Designing a minibinder against a clostridial bS18 acetyltransferase

The site on the target, the [ribosomal protein bS18]-alanine N-acetyltransferase from Clostridia, mixed glutamates, basic side chains and aromatic rings across strands and loops. A binder had to accommodate both signs of charge while covering the nonpolar surface between them. All structures and outcomes described here were computed, and none was confirmed by experiment.

Target sequence: MQPEDVPAVAALEAACFSEPWSEQAFLDALKQPEALMMAAIGMGNNPMGYCGIYLSADEGEITNVAVRPDHRKKGIADAILTDVLSESQKRGARTIYLEVRESNLPAQKLYEKHGFVSCGIRKNFYRKPTEHAIVMSCDLTRRISE

Starting binder sequence: SLSVKEQIQLAFDEEEAEIREVVKEIGEADEEAKSVLRSAKRLKHRMNGSASDGNPEMVEDAKEILANLAEEVAEVQEEVAEANQ

Here is the predicted structure of the unmutated complex.
């Protein structure tokens, strides 16, 4: 993700979330050396999805994943995750963690496809509505890297 | 008078410090306590990006979620204490 991508990514964020990040929040994240922000940009600079991850030592923490609802099942999330996990591994990460709403079965299946496994539950982690989170982890040392 | 972003940051920093002391007390091998700490860090990043003075209710939302995380850490401490008896 480059600074010129931020307006499009922020618009996607606002369409996906009730408490979206601002453009300035994305710009501030891009200044952080531990932050890795990836976006899939379609024709006409149309944002298809993005993923944000924070890397520390040999671990990574996915904090933001969004894909446009009308572009689900077109492989956008798969491509973004493949690239984020590959780049994280190149940067020395061995394990990646995330949370996902318990009710979000499509996202859980997507993460499982990429090697994530459930490793816990966080009670009442999400708001609006209140919901448990499934904690998932991916062991990058078991992936074939190029 | 702290801004909404500063209030959220302070609340997370205080809870993270408390969780880190628990991790030290029960050892690095306890993955559940470390998992709670990771969840707090991820949520801090997310909420700080969303915070603005136009939505001060986010401070109460943050405190409520942090109370749930503190409860989970307390449950881990209790389980470890019972196992050591």
């Amino acid at each position: 993700m480059q600074p010129e991508d931020v307006p499009a990514v922020a618009a996607l964020e606002a369409a996906c979330f009730s408490e979206p990040w601002s453009e300035q929040a994305f710009l501030d994240a891009l200044k952080q050396p531990e932050a890795l922000m990836m976006a899939a940009i379609g024709m006409g600079n149309n944002p298809m999805g993005y993923c944000g991850i924070y890397l520390s030592a040999d671990e990574g923490e996915i904090t933001n994943v969004a894909v446009r609802p009308d572009h689900r099942k077109k492989g956008i999330a798969d491509a973004i995750l493949t690239d984020v996990l590959s780049e994280s591994q190149k940067r020395g990460a061995r394990t990646i963690y995330l949370e996902v709403r318990e009710s979000n079965l499509p996202a859980q299946k997507l993460y499982e496809k990429h090697g994530f496994v459930s490793c816990g539950i966080r009670k009442n982690f999400y708001r609006k509505p209140t919901e448990h989170a499934i904690v998932m982890s991916c062991d990058l040392t078991r992936r074939i890297s190029e | 008078s702290l801004s909404v972003k500063e209030q959220i940051q302070l609340a997370f920093d205080e809870e993270e410090a408390e969780i880190r002391e628990v991790v030290k007390e029960i050892g690095e091998a306890d993955e559940e306590a470390k998992s709670v700490l990771r969840s707090a860090k991820r949520l801090k990043h997310r909420m700080n990006g969303s915070a603005s003075d136009g939505n001060p209710e986010m401070v109460e939302d943050a405190k409520e979620i942090l109370a749930n995380l503190a409860e989970e850490v307390a449950e881990v401490q209790e389980e470890v204490a019972e196992a050591n008896q």

The 85-residue binder met the target through helices 2 and 3. Its Arg42 paired with target Glu61 and Glu99, and its Arg46 with target Glu13, while helix 3 glutamates faced target Arg122, Arg127 and Lys128. Each trial mutated the template, meaning the best binder so far, and was compared with it.

In trial 1, p.Ser35Gln/p.Ser39Gln/p.Glu64Trp greatly reduced predicted binding. The helix 2 serines had hydrogen-bonded to target Arg122 and Glu99, respectively, and Glu64 in helix 3 had formed a salt bridge with target Arg127. The variant could not be placed reliably, so crowding by the glutamines and loss of the charge pair both remained possible causes.

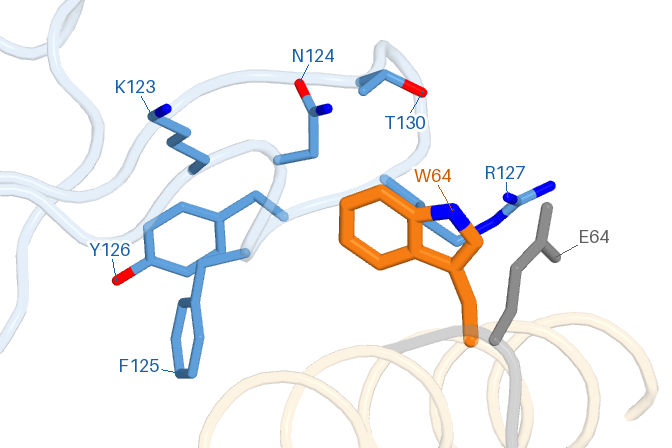
Binder p.Glu64Trp near target Phe125, Tyr126 and Arg127, with the old side chain gray, the new one orange and target residues blue. Each close-up shows one of several predicted models, with close polar atoms joined by dashes; the text counts only contacts that most of the models share.

Trial 2, p.Val36Glu, gave a large predicted loss. This helix 2 valine had only grazed target Arg122, and the variant had no dependable binding geometry. Although glutamate can pair with arginine, a charge here may have disturbed the binder's own packing.

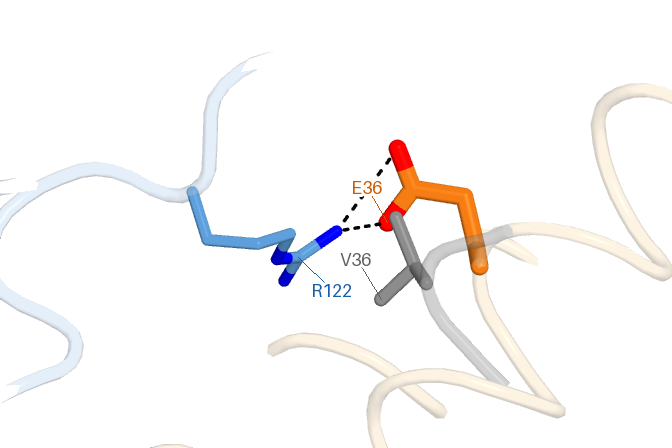
Binder p.Val36Glu beside target Arg122.

With p.Ser50Ala in trial 3, predicted binding improved, and the variant became the template. Alanine kept this helix 2 position against target Glu19 but gave up a hydrogen bond to its backbone. Alanine's stronger helix preference, or the lower cost of burying a methyl group, may have outweighed that bond.

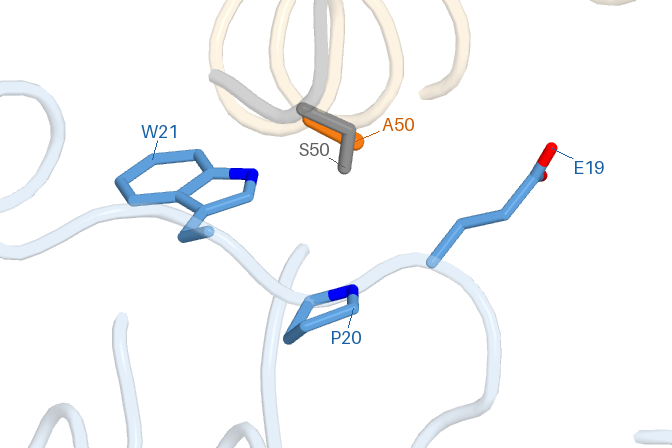
Binder p.Ser50Ala beside target Glu19, Pro20 and Trp21.

Trial 4, p.Asp30Asn/p.His45Arg/p.Glu72Gln, came out ahead in the prediction and was carried forward. Loop residue 30 had no persistent target contact in either form, and Arg45 lay against target Tyr54 and Thr63 as histidine had. Gln72 exchanged a salt bridge with target Arg122 and a hydrogen bond to the Lys123 backbone for a bond to the Ile121 backbone. Binder Leu69 came to rest on Arg122, while binder Arg38 lost a hydrogen bond to target Tyr97. All three mutations made the binder less negative, which may have suited the site's glutamates, but none was tested alone.

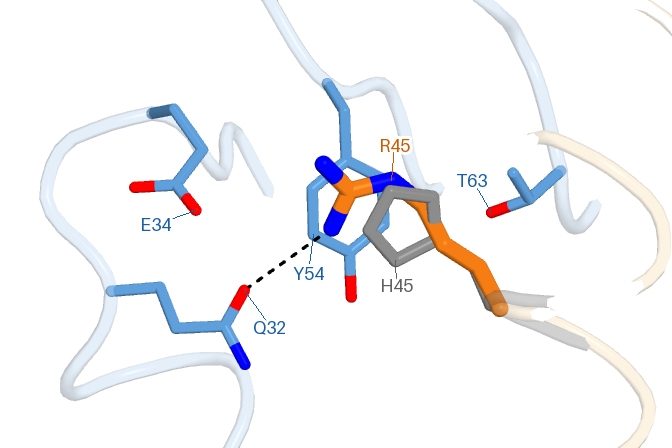
Binder p.His45Arg among target Gln32, Glu34, Tyr54 and Thr63.

Computed binding fell sharply with p.Arg46Tyr/p.Gln72Trp in trial 5. Tyr46 kept its main-chain hydrogen bond to target Trp21 and bonded to the Glu19 backbone, but lost the Glu13 salt bridge and the packing against Trp21. Trp72 lost the bond to target Ile121 and only brushed Arg122, and binder Arg42 no longer lay against target Tyr97. The rigid rings apparently fitted less well than the flexible polar chains, although either could have been responsible.

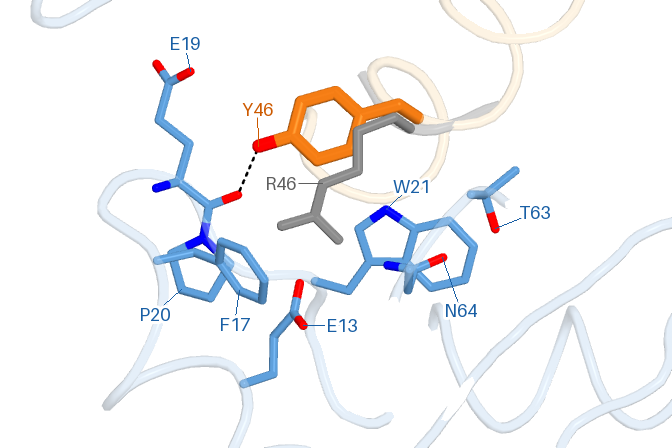
Binder p.Arg46Tyr near target Glu13, Phe17, Glu19 and Trp21.

In trial 6, p.Arg45Phe/p.Ala50Tyr was predicted to be strongly deleterious. Arg45 had covered target Tyr54 and Thr63, and Ala50 had touched target Glu19. No credible complex emerged, perhaps because tyrosine overfilled the space beside the Glu19 loop, though the phenylalanine could also have contributed.

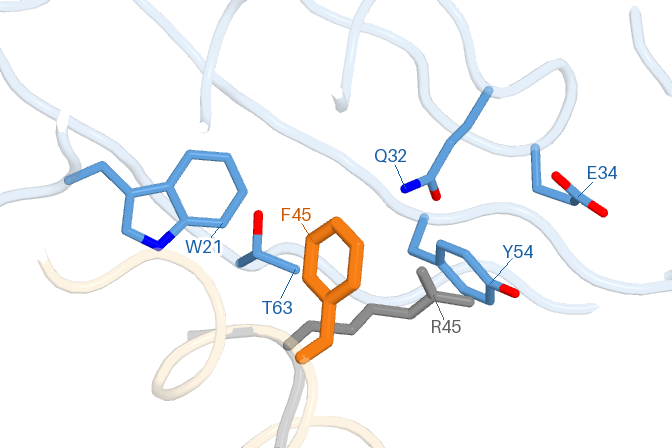
Binder p.Arg45Phe near target Trp21, Tyr54 and Thr63.

Trial 7, p.Ile8Val/p.Ala50Ser/p.Asp61Glu, reduced predicted binding. Residue 8 in helix 1 stayed off the interface, and Ser50 restored the hydrogen bond to the target Glu19 backbone. Lengthening binder residue 61 moved its salt bridge from target Arg127 to Lys128 without relieving the like-charge approach to Glu19. The loss agreed with the earlier preference for Ala50, without isolating it.

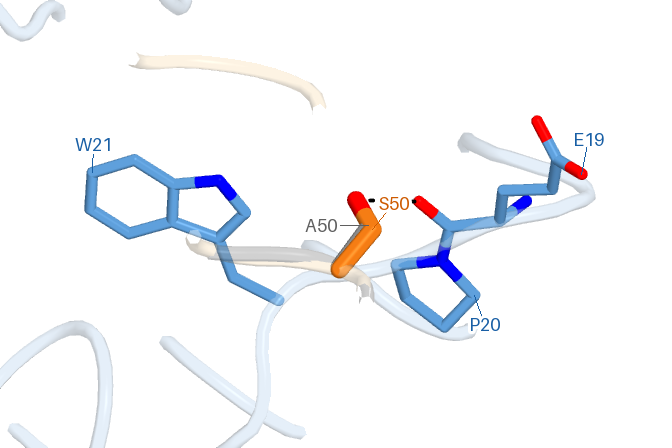
Binder p.Ala50Ser beside target Glu19, Pro20 and Trp21.

Trial 8, p.Glu31Asp/p.Ala50Gly/p.Glu57Asp, came out far behind in the prediction. Glu31 had skimmed target Tyr97, Ala50 had rested on target Glu19, and Glu57 had paired with target Lys128. The variant's placement was uncertain, but all three replacements were shorter and less favorable to helices, so reach and helix stability may both have suffered.

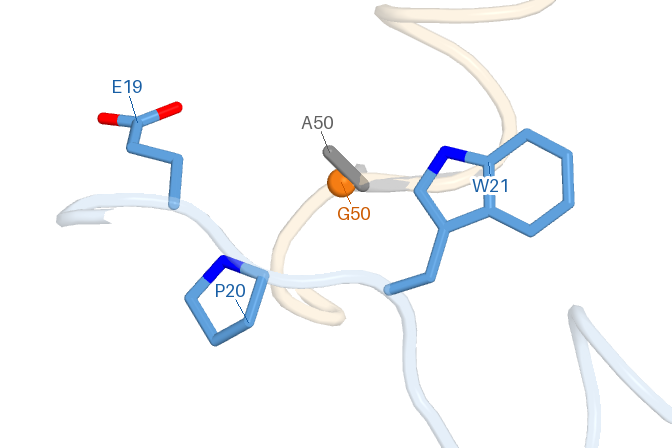
Binder p.Ala50Gly beside target Glu19, Pro20 and Trp21.

A large predicted loss followed p.Met58Arg/p.Asn68His/p.Leu69Glu in trial 9. In helix 3, Met58 had leaned on target Glu19, Asn68 had lightly touched target Lys123 and Asn124, and Leu69 had covered target Arg122 and Phe125. No trustworthy arrangement was found. Replacing two hydrophobic residues with charged ones plausibly spoiled the packing, even with opposite charges nearby.

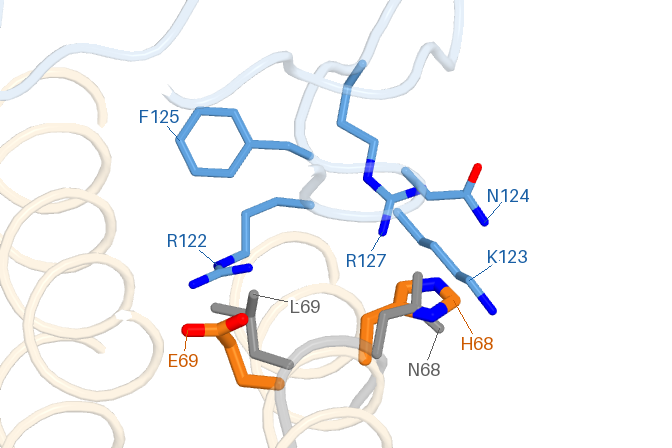
Binder p.Asn68His/p.Leu69Glu near target Arg122, Lys123, Asn124 and Phe125.

In trial 10, p.Ala74Glu left predicted binding essentially unchanged and was not kept. Neither side chain at this helix 3 position engaged the target. Elsewhere, binder Arg38 regained its hydrogen bond to target Tyr97, and binder Arg46 traded the Glu13 salt bridge for contact with target Tyr126.

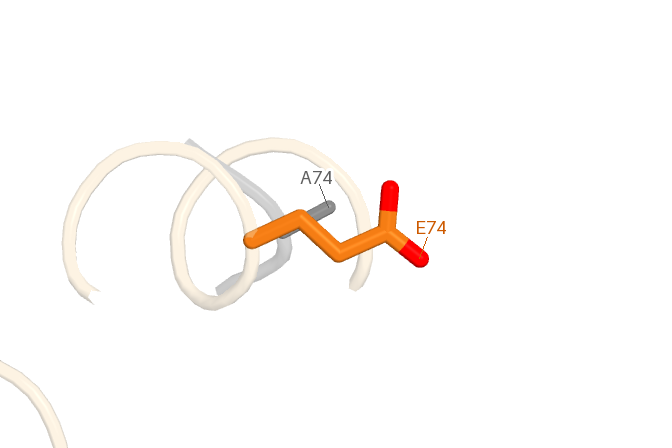
Binder p.Ala74Glu, with no target residue close enough to be drawn.

Trial 11, p.Arg38Gly/p.Gln72Met, was predicted to be neutral, and the template stood. Glycine removed a salt bridge with target Glu59 and packing against Tyr97, while Met72 replaced the bond to target Ile121 with packing against Arg122. Binder Asn68 settled on target Lys123, and binder Arg46 left Glu13 for Tyr126 and the Phe125 backbone. Either Arg38 contributed little, or the new contacts offset its removal.

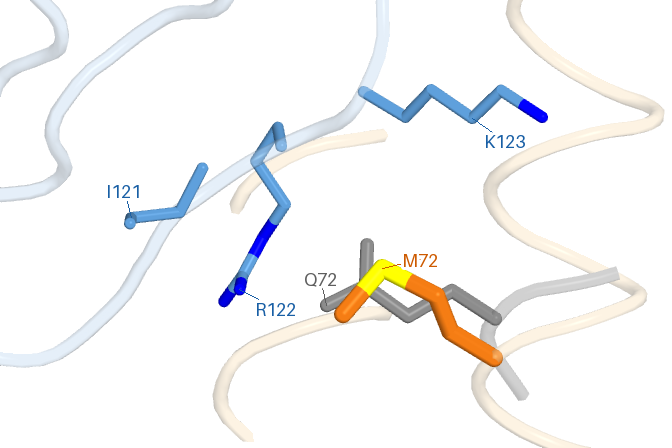
Binder p.Gln72Met beside target Ile121, Arg122 and Lys123.

With p.Gly49Thr/p.Glu57Leu/p.Ile65Glu in trial 12, computed binding dropped steeply. Gly49 had sat lightly against target Pro20, Trp21, Ser22 and Ala25, Glu57 had paired with target Lys128, and Ile65 had covered target Phe125 and Arg127. The complex was too uncertain to interpret, leaving added bulk, a lost salt bridge and a charge against an aromatic ring as candidate causes.

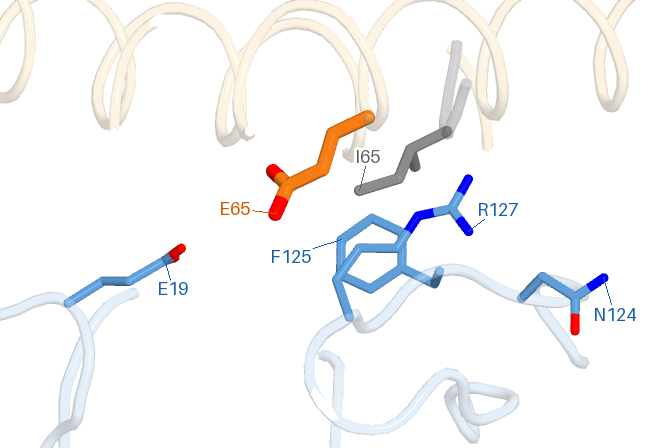
Binder p.Ile65Glu near target Glu19, Asn124, Phe125 and Arg127.

In trial 13, p.Arg46Ile/p.Glu57Arg produced a large predicted loss. No reliable binding mode remained. Isoleucine could not reproduce arginine's reach to target Glu13 and probably covered Trp21 poorly, while Arg57 put a positive charge where glutamate had paired with target Lys128. Their separate effects were unresolved.

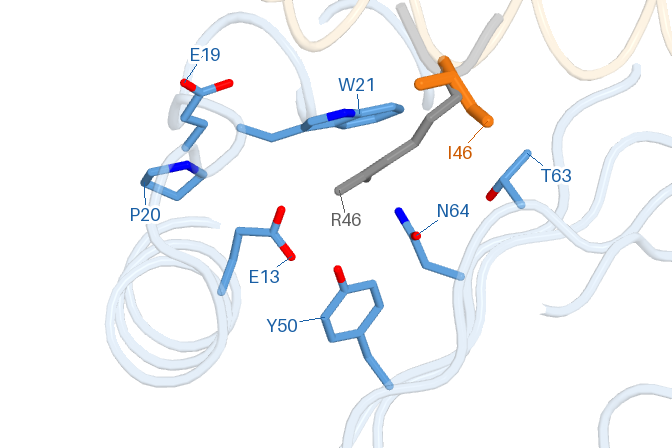
Binder p.Arg46Ile near target Glu13, Glu19 and Trp21.

Trial 14, p.Lys41Thr, made no appreciable difference to predicted binding and was set aside. The helix 2 lysine had made only glancing contact with target Glu61, and threonine made no steady contact. Binder Arg46 again left target Glu13, for Phe125 and Tyr126, suggesting that it had alternative partners of similar value.

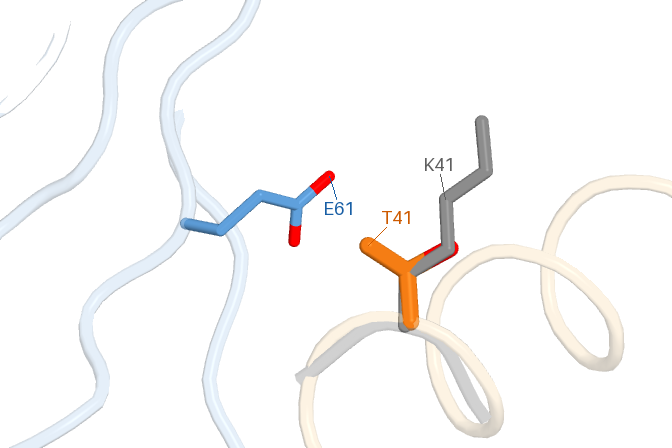
Binder p.Lys41Thr beside target Glu61.

In trial 15, p.Ile8Leu/p.Val76Ile gave a predicted gain and became the template. Neither position, in helices 1 and 3, held a target contact before or after. Binder Ser39 now touched target Phe125, and binder Glu57 no longer approached the like-charged target Glu19. Altered packing within the binder may have adjusted its helices, but this explanation was indirect.

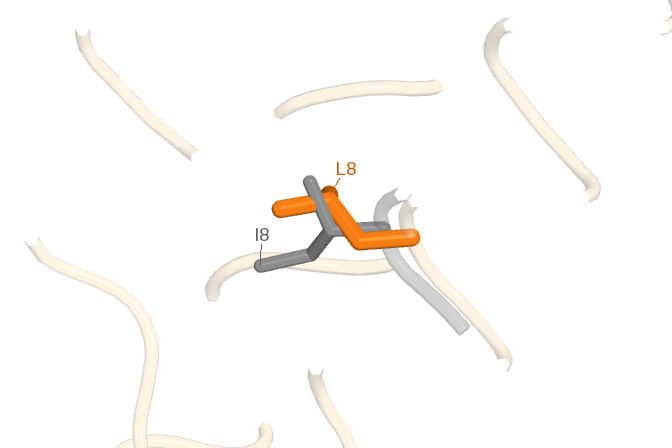
Binder p.Ile8Leu, with no target residue close enough to be drawn.

Computed binding went up with p.Asn48Val/p.Gly54Asp/p.Ala70Leu in trial 16, and the mutations were kept. These positions, in helix 2, the following loop and helix 3, had no lasting target contact in either form. New hydrogen bonds nevertheless joined binder Arg45 to target Gln32, binder Arg46 to the target Glu19 backbone, and binder Asn55 to Glu19. The mutations may have repositioned these residues, but their individual roles were unknown.

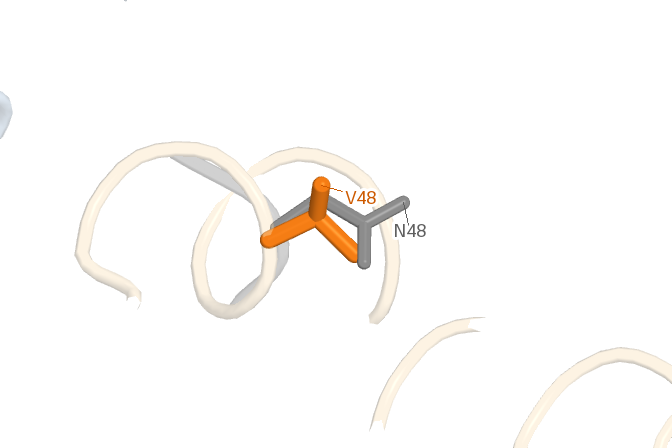
Binder p.Asn48Val, with no target residue close enough to be drawn.

This variant was the best overall, with a confidently modelled interface and much better predicted binding than the starting design, although binder Glu57 again lay near target Glu19. It carried p.Ile8Leu/p.Asp30Asn/p.His45Arg/p.Asn48Val/p.Ser50Ala/p.Gly54Asp/p.Ala70Leu/p.Glu72Gln/p.Val76Ile.

Final binder sequence: SLSVKEQLQLAFDEEEAEIREVVKEIGEANEEAKSVLRSAKRLKRRMVGAASDDNPEMVEDAKEILANLLEQVAEIQEEVAEANQ

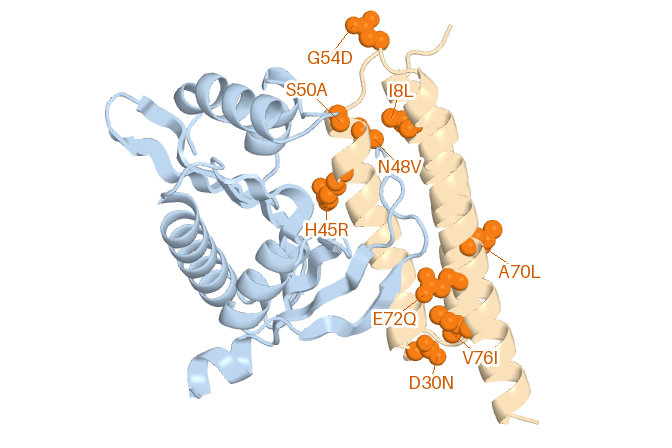
The final complex, with the target pale blue, the binder pale orange and side chains differing from the start as orange spheres.

Overall, the predictions favored arginines on binder helix 2 facing the target's acidic and aromatic residues: Arg42 at Glu61 and Glu99, Arg45 over Tyr54, and Arg46 between Glu13 and Trp21. Arg42 was never varied, so its role rested on contacts alone. Small side chains suited the close approaches, with serines at binder positions 35 and 39 near target Arg122, and alanine preferred to serine at 50 beside target Glu19. Hydrophobic binder residues Leu43, Ile65 and Leu69 covered target Phe125, with Met58 against Glu19. Acidic binder residues 57, 61 and 64 faced target Arg127 and Lys128, and binder Gln72 bonded to the target backbone.

The predictions disfavored glutamate at binder position 36 and, on evidence from combined mutations only, bulk at 35, 39, 49 and 50, charges at 58, 65 and 69, and replacement of Arg46, Glu57 or Glu64. Binder positions 41 and 74, and possibly 38, tolerated change, while some hydrophobic substitutions away from the interface accompanied predicted gains.